The target is a RidA family protein from Eubacteriales. Its binding site is mostly helical, with some loop residues, and mixes hydrophobic side chains with polar and charged ones.

Target sequence: MESEIKKYGCFVKGVEQKYPNVAPGTPIYANAVVVDNIVYVSGMTAQKFEDGSCTTNTMQDQMWVALSKMKQVLEEAGSCLENVFKTFIMLKDIKDYPVMRATELKFYQEYAPELAEHPAASTILQAGCLARPEFLVEIECMAVLNRKKD

The starting design is a 92-residue minibinder: SSFFFNEAENASFDRIVEGLYEASDEELLELIDLFDNSDPAEVIEILSGDAGIPEELREAIAEFLSSENSERNHDDAGLVIKQMYQFKQWQK

Computed backbone of the complex, before any changes:
Amino acid sequence: MESEIKKYGCFVKGVEQKYPNVAPGTPIYANAVVVDNIVYVSGMTAQKFEDGSCTTNTMQDQMWVALSKMKQVLEEAGSCLENVFKTFIMLKDIKDYPVMRATELKFYQEYAPELAEHPAASTILQAGCLARPEFLVEIECMAVLNRKKD
Amino acid sequence: SSFFFNEAENASFDRIVEGLYEASDEELLELIDLFDNSDPAEVIEILSGDAGIPEELREAIAEFLSSENSERNHDDAGLVIKQMYQFKQWQK
Repeated sequence: MESEIKKYGCFVKGVEQKYPNVAPGTPIYANAVVVDNIVYVSGMTAQKFEDGSCTTNTMQDQMWVALSKMKQVLEEAGSCLENVFKTFIMLKDIKDYPVMRATELKFYQEYAPELAEHPAASTILQAGCLARPEFLVEIECMAVLNRKKD
Repeated sequence: SSFFFNEAENASFDRIVEGLYEASDEELLELIDLFDNSDPAEVIEILSGDAGIPEELREAIAEFLSSENSERNHDDAGLVIKQMYQFKQWQK
């Protein structure tokens, strides 16, 4: 049996871009890939989708931006935050862990209350660096596409 | 610019986080209990008389909670204090 694979970029005026735009240059990754019923979301940083800028400089603000992007990508793929079952979080400095987790919990309390109460599996590490020196956090996740509810 | 805190709030919040890293387990547990059972004004008043909590940390908390966003800041600090305690337990 062959698996079905779907790839998602960002949408501009309802039209999916094949790959994320990275100026200058050619996009080299998808925002999400769906294999059967599993959504794999690329690492999200505080780099805004709209213009590639990073205008935040604290862990709480960058994490909020990254989580907002993750939520958007999940929804564009046909899933949602509540369907997340695994996160992988890269911190520039592990000392930011308490602020990162407090921000994550606050975000889930607002947008995914079941996930706030029943957390996903999670991996955390301190990275040597992220793609740009101003990035404090990068988060990727896995979610189910369609969740059976009783 | 910050989505959560204004400049003054960010400054006091950074000092809180720094102080929490230096806090003992007993100090963190005291702060957790205090934040769980007291509103922002009560936290400020109780800490002003609490020689068991380092002065710099008490001052940073008082400044953070004296904001026009005192209820939100109280909630946010409470979450961070709990996450700091858990983080330190995992590192043992």

All structures and binding changes described here are computational predictions for each variant, not measurements. At the start, the binder's N-terminal loop lies against target Q60, D61 and W64, its first helix meets target Q60, K95 and V99, and its fifth helix runs along the target from I94 to K106.

Step 1 substitutes V to I at position 80. For this variant, predicted binding deteriorates. The fifth-helix valine only grazes target P98, V99 and A102, whereas isoleucine rests against V99 and A102. However, binder F4 loses its backbone hydrogen bond to target D61 and binder F5 leaves target Q60, which may outweigh the closer fit.

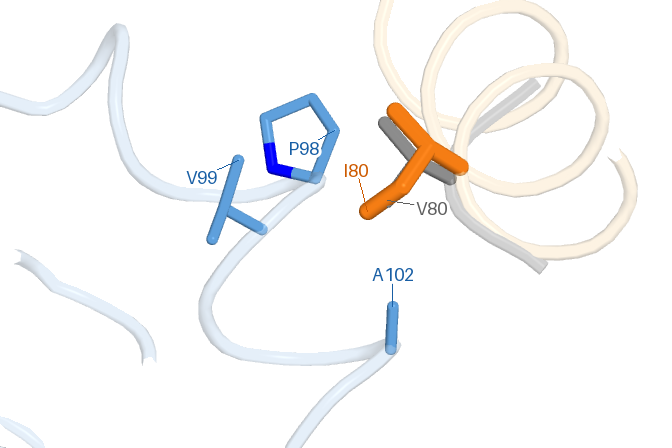
V to I at position 80 near target P98, V99 and A102, with the old side chain gray, the new one orange and target residues blue. Throughout, dashed lines are the polar contacts of just the one model drawn; the description keeps to bonds found in a majority of the models.

Step 2 combines S to Y at position 2, F to L at position 13 and L to Y at position 79. With these substitutions, the running best is expected to remain by far the better binder. Binder Y79 adds target L105 to its contact with A102, but Y2 loses serine's hydrogen bond to target D61, and L13 gives up the ring's packing against target Q60 and V99. The whole binder also shifts, and no single cause can be assigned.

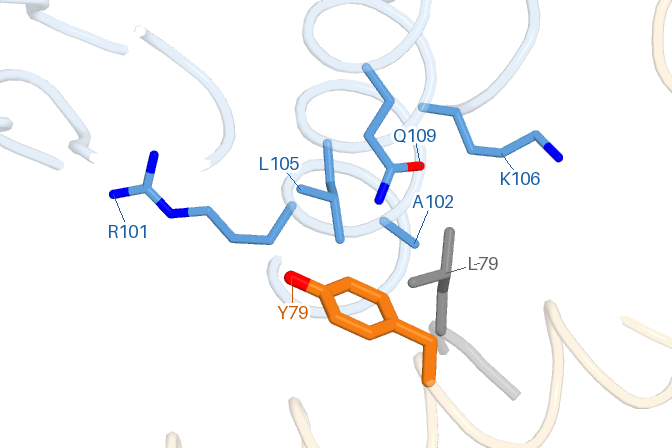
L to Y at position 79, with target A102, L105 and K106.

Step 3 makes F to Q at position 5, N to S at position 10 and V to E at position 17. Set against the running best, this variant is modelled as a weaker binder. Binder positions 5 and 10 both lose hold of target Q60. Binder E17 still touches target V99 but brings a negative charge near D96, where repulsion is plausible.

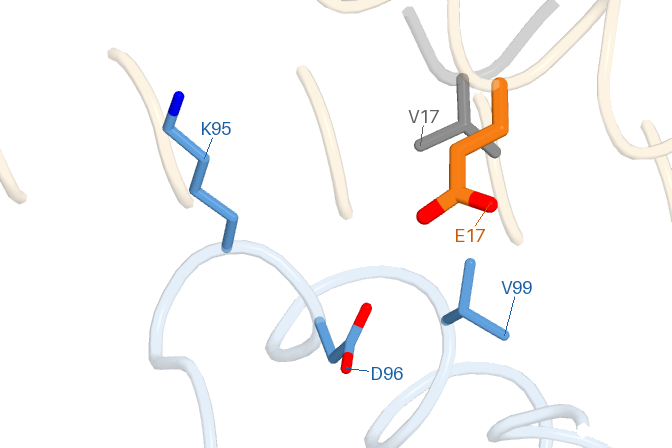
V to E at position 17, with target K95, D96 and V99.

Step 4 is F to M at position 87. Were the binder to adopt it, the predicted result would be reduced binding. The fifth-helix phenylalanine spans target I94, Y97 and P98, while methionine misses I94, suggesting that a broad ring covers this patch better than a flexible chain.

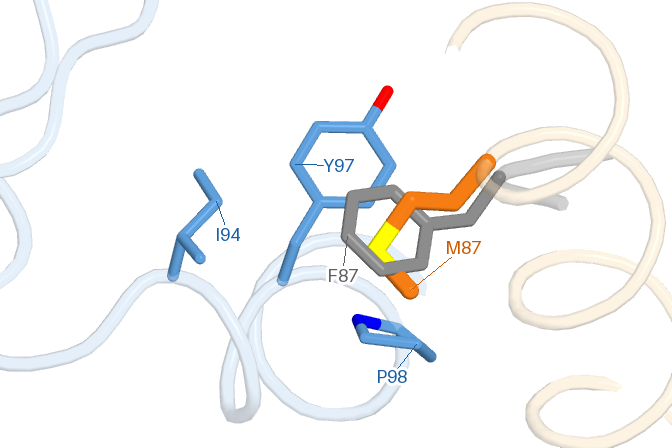
F to M at position 87, with target I94, Y97 and P98.

Step 5 combines F to Y at position 3, F to V at position 4 and L to A at position 79. Per the model, this probably lowers affinity. Binder Y3 moves from target T56, D61 and V65 to Q60, W64 and K106. Valine keeps none of binder F4's contacts with target Q60, D61, W64 and T103, and A79 scarcely reaches target A102. Both smaller side chains appear to leave hydrophobic surface poorly covered.

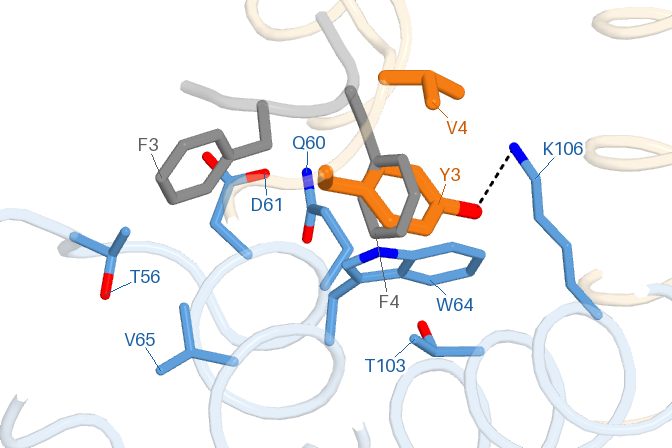
F to Y at position 3 and F to V at position 4, with target Q60, D61, W64 and K106.

Step 6 makes F to L at position 13 alone. Binding is predicted to deteriorate. Phenylalanine reaches from the first helix to target Q60 and V99, whereas leucine merely brushes Q60, so the ring's reach seems to matter.

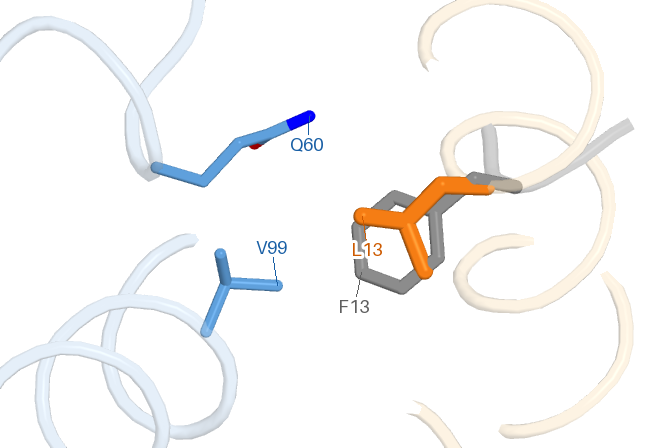
F to L at position 13, with target Q60 and V99.

Step 7 joins F to Y at position 3, Q to F at position 83 and F to M at position 87. If these go ahead, the running best is predicted to stay the better binder. Binder F83 adds target L105 to glutamine's contacts, but Y3 trades its former partners for target W64, and M87 again misses target I94. Binder F4 also loses its hydrogen bond to target D61.

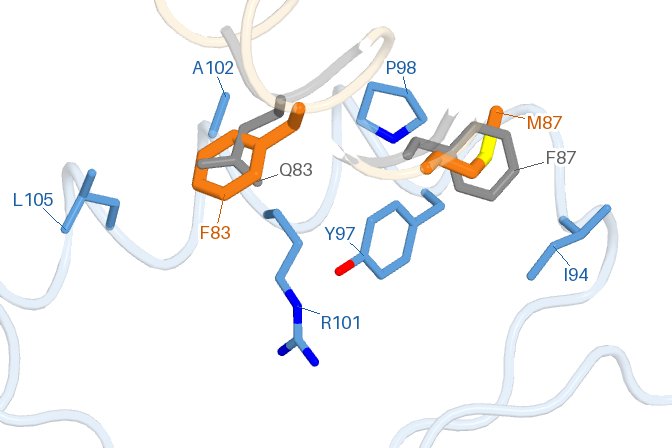
Q to F at position 83 and F to M at position 87, with target I94, P98 and L105.

Step 8 is D to K at position 76. Compared with the running best, the variant is computed to be a much weaker binder. The fifth-helix aspartate forms a salt bridge with target K106, and lysine would put like charges together. Repulsion is only an inference, because the variant cannot be placed reliably on the target.

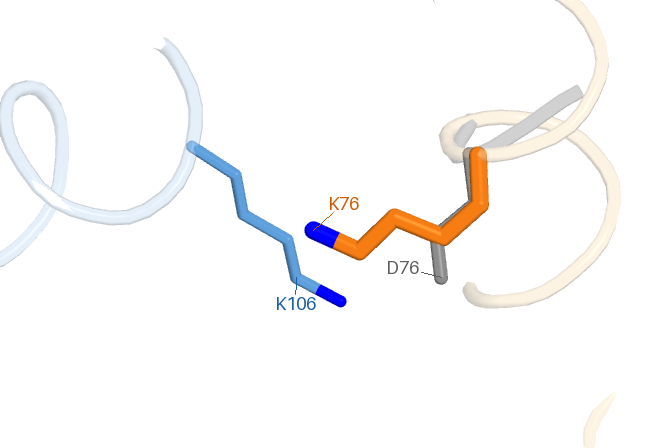
D to K at position 76 beside target K106, with the variant laid onto the earlier design's pose.

Step 9 combines F to Y at position 3, L to K at position 79 and Q to G at position 83. The expected result is a large loss of binding. Binder K79 lies along target A102, L105 and K106 and hydrogen-bonds to Q109, but Y3 again leaves target D61. Glycine gives up the packing against target P98, R101 and A102 and may also destabilize the fifth helix.

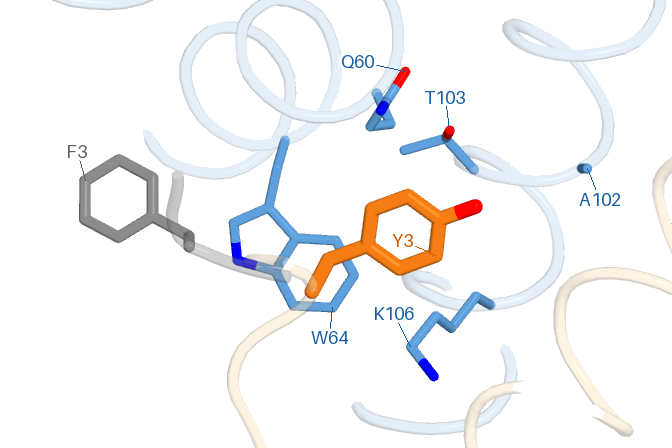
F to Y at position 3 with target Q60, W64 and K106, the old binder laid onto the new pose.

Step 10 makes Y to R at position 21, P to D at position 54 and D to Y at position 76. Per the model, this probably boosts affinity, and the variant replaces the starting design as the running best. Binder R21 keeps tyrosine's packing on target K95 and the hydrogen bond to its backbone, and adds a salt bridge to D96. Binder Y76 exchanges the bridge to target K106 for packing on A102 and T103 and a hydrogen bond to T103. Either could explain the gain, while loop position 54 makes no lasting target contact before or after.

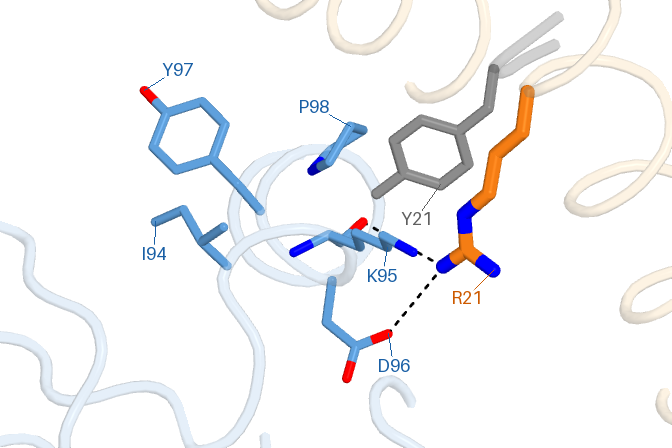
Y to R at position 21, with target K95 and D96.

Step 11 is F to R at position 3. For this variant, modelled binding deteriorates. In the running best, the ring lies against target W64. Arginine loses that contact and only skims target D61, apparently gaining little from their opposite charges.

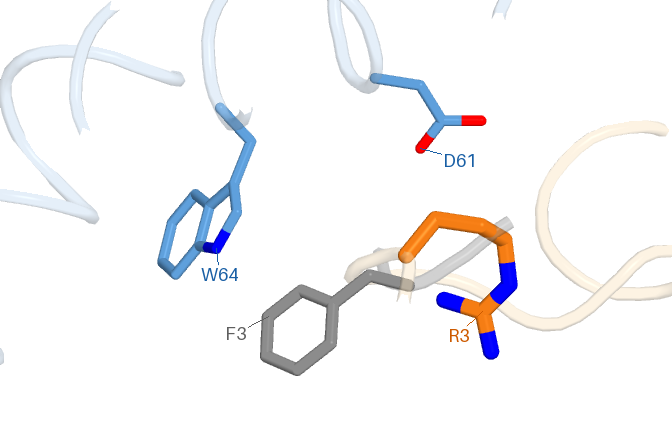
F to R at position 3, with target D61 and W64.

Step 12 makes Q to F at position 83 alone. With it, the running best is predicted to be outperformed, so the substitution is carried forward. Glutamine here contacts target P98 and R101, and phenylalanine extends that coverage to the hydrophobic A102 and L105. Its companion substitutions may have masked this benefit in step 7, although the background also differs.

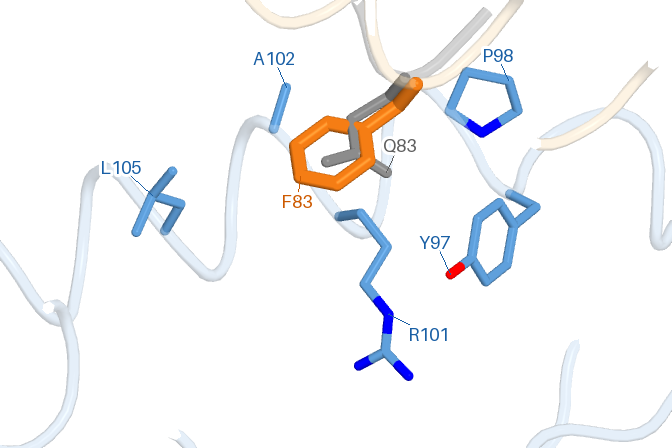
Q to F at position 83, with target P98, R101, A102 and L105.

Step 13 combines F to Y at position 13, L to I at position 79 and F to D at position 83. Set against the running best, the variant is predicted to bind far more weakly. Binder Y13 and I79 keep their predecessors' partners. Binder D83 hydrogen-bonds to the backbone of target A102 but packs only against P98. Replacing a ring with a charge on this largely nonpolar patch is the likeliest cause, though it is not isolated.

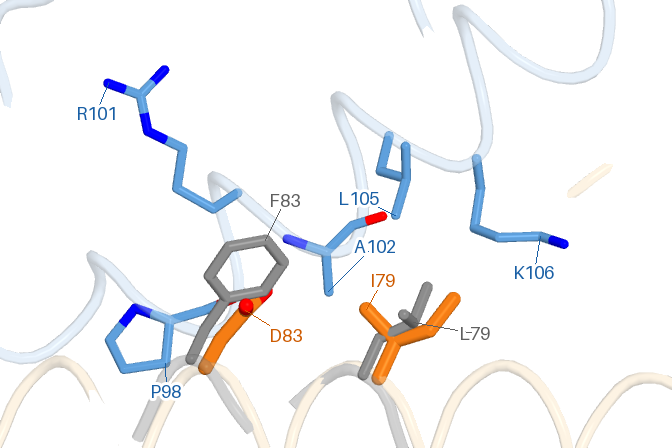
F to D at position 83 and L to I at position 79, with target P98, A102 and L105.

Step 14 makes R to D at position 21, Y to F at position 76 and L to V at position 79. Were the binder to take these on, predicted binding would be about the same, and they are not kept. Binder D21 forms a salt bridge with target K95 in place of arginine's with D96. Binder F76 still covers target A102, T103 and K106 without the hydrogen bond, and V79 retains only target A102. The ring at position 76 may therefore matter more than its hydroxyl.

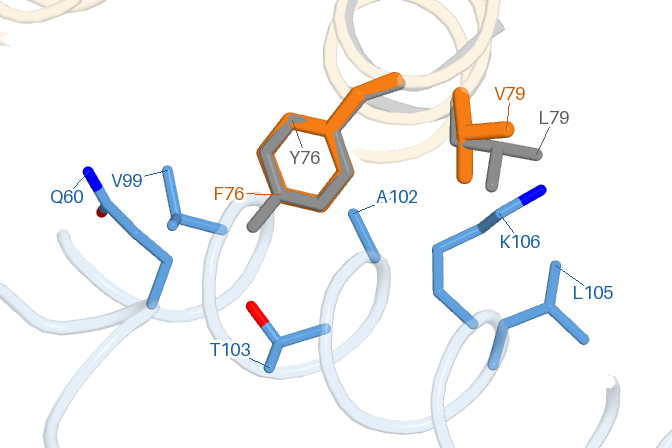
Y to F at position 76 and L to V at position 79, with target A102, T103, L105 and K106.

Step 15 joins S to D at position 2, F to L at position 5 and D to S at position 75. According to the model, affinity probably rises, and all three enter the running best. Binder D2 exchanges a hydrogen bond to target D61 for a salt bridge with K48. Binder L5 stays against target Q60 and adds a backbone hydrogen bond to D61, while S75 holds target K106 by a hydrogen bond instead of a salt bridge. Binder N10 and D14 gain hydrogen bonds to target D61 and Q60, respectively, so a richer polar network may underlie the improvement.

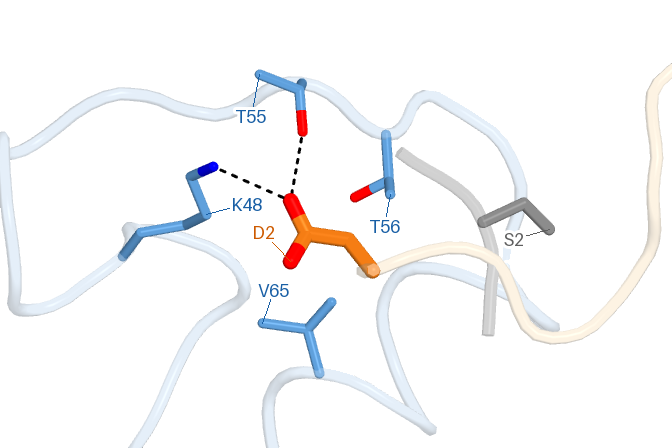
S to D at position 2 with target K48, T55 and T56, the old binder laid onto the new pose.

Step 16 combines F to Y at position 4, R to N at position 21 and Y to L at position 76. For this variant, predicted binding deteriorates sharply. Binder Y4 keeps target W64 but loses D61 and K106. The shorter N21 no longer engages target K95 or D96, and L76 loses target T103. Loosening the loop and both helices at once may explain the size of the drop.

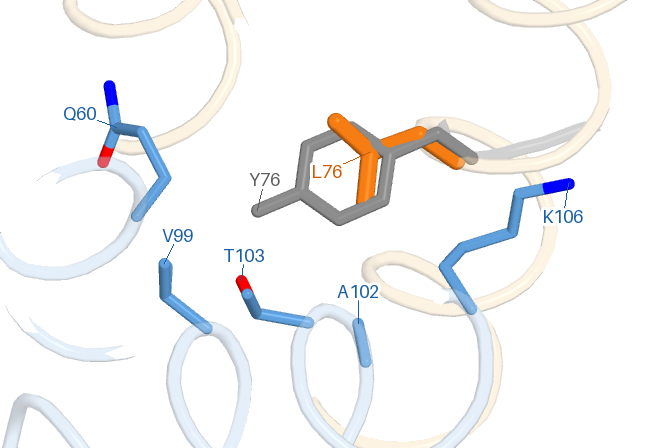
Y to L at position 76, with target A102, T103 and K106.

The best design overall comes from step 15, carries the substitutions of steps 10, 12 and 15, and is predicted to bind far better than the start, with a confidently modelled interface.

Final sequence: SDFFLNEAENASFDRIVEGLREASDEELLELIDLFDNSDPAEVIEILSGDAGIDEELREAIAEFLSSENSERNHSYAGLVIKFMYQFKQWQK

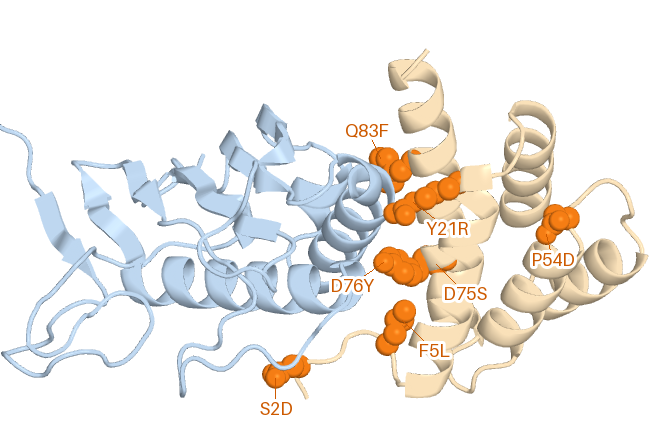
The final complex, with the target pale blue, the binder pale orange and side chains that differ from the start as orange spheres.

The predictions favor aromatic side chains along the binder's fifth helix: a ring at position 76 over target A102 and T103, F83 across target P98, R101, A102 and L105, and F87 against target I94, Y97 and P98. They also favor keeping binder F13 against target Q60 and V99, and binder F3 and F4 near target D61 and W64. Single substitutions support the phenylalanines at positions 3, 13, 83 and 87, while the rings at positions 4 and 76 are inferred from combinations.

Around this core, the favored designs have a charged residue at position 21 paired with target K95 or D96, an acid at position 2 near target K48, and hydrogen bonds from the N-terminal loop and first helix to target Q60 and D61. The predictions argue against replacing the core rings with nonaromatic side chains, and against isoleucine at position 80 or lysine at position 76. Less directly, they disfavor glycine or aspartate at position 83 and an acid at position 17 beside target D96.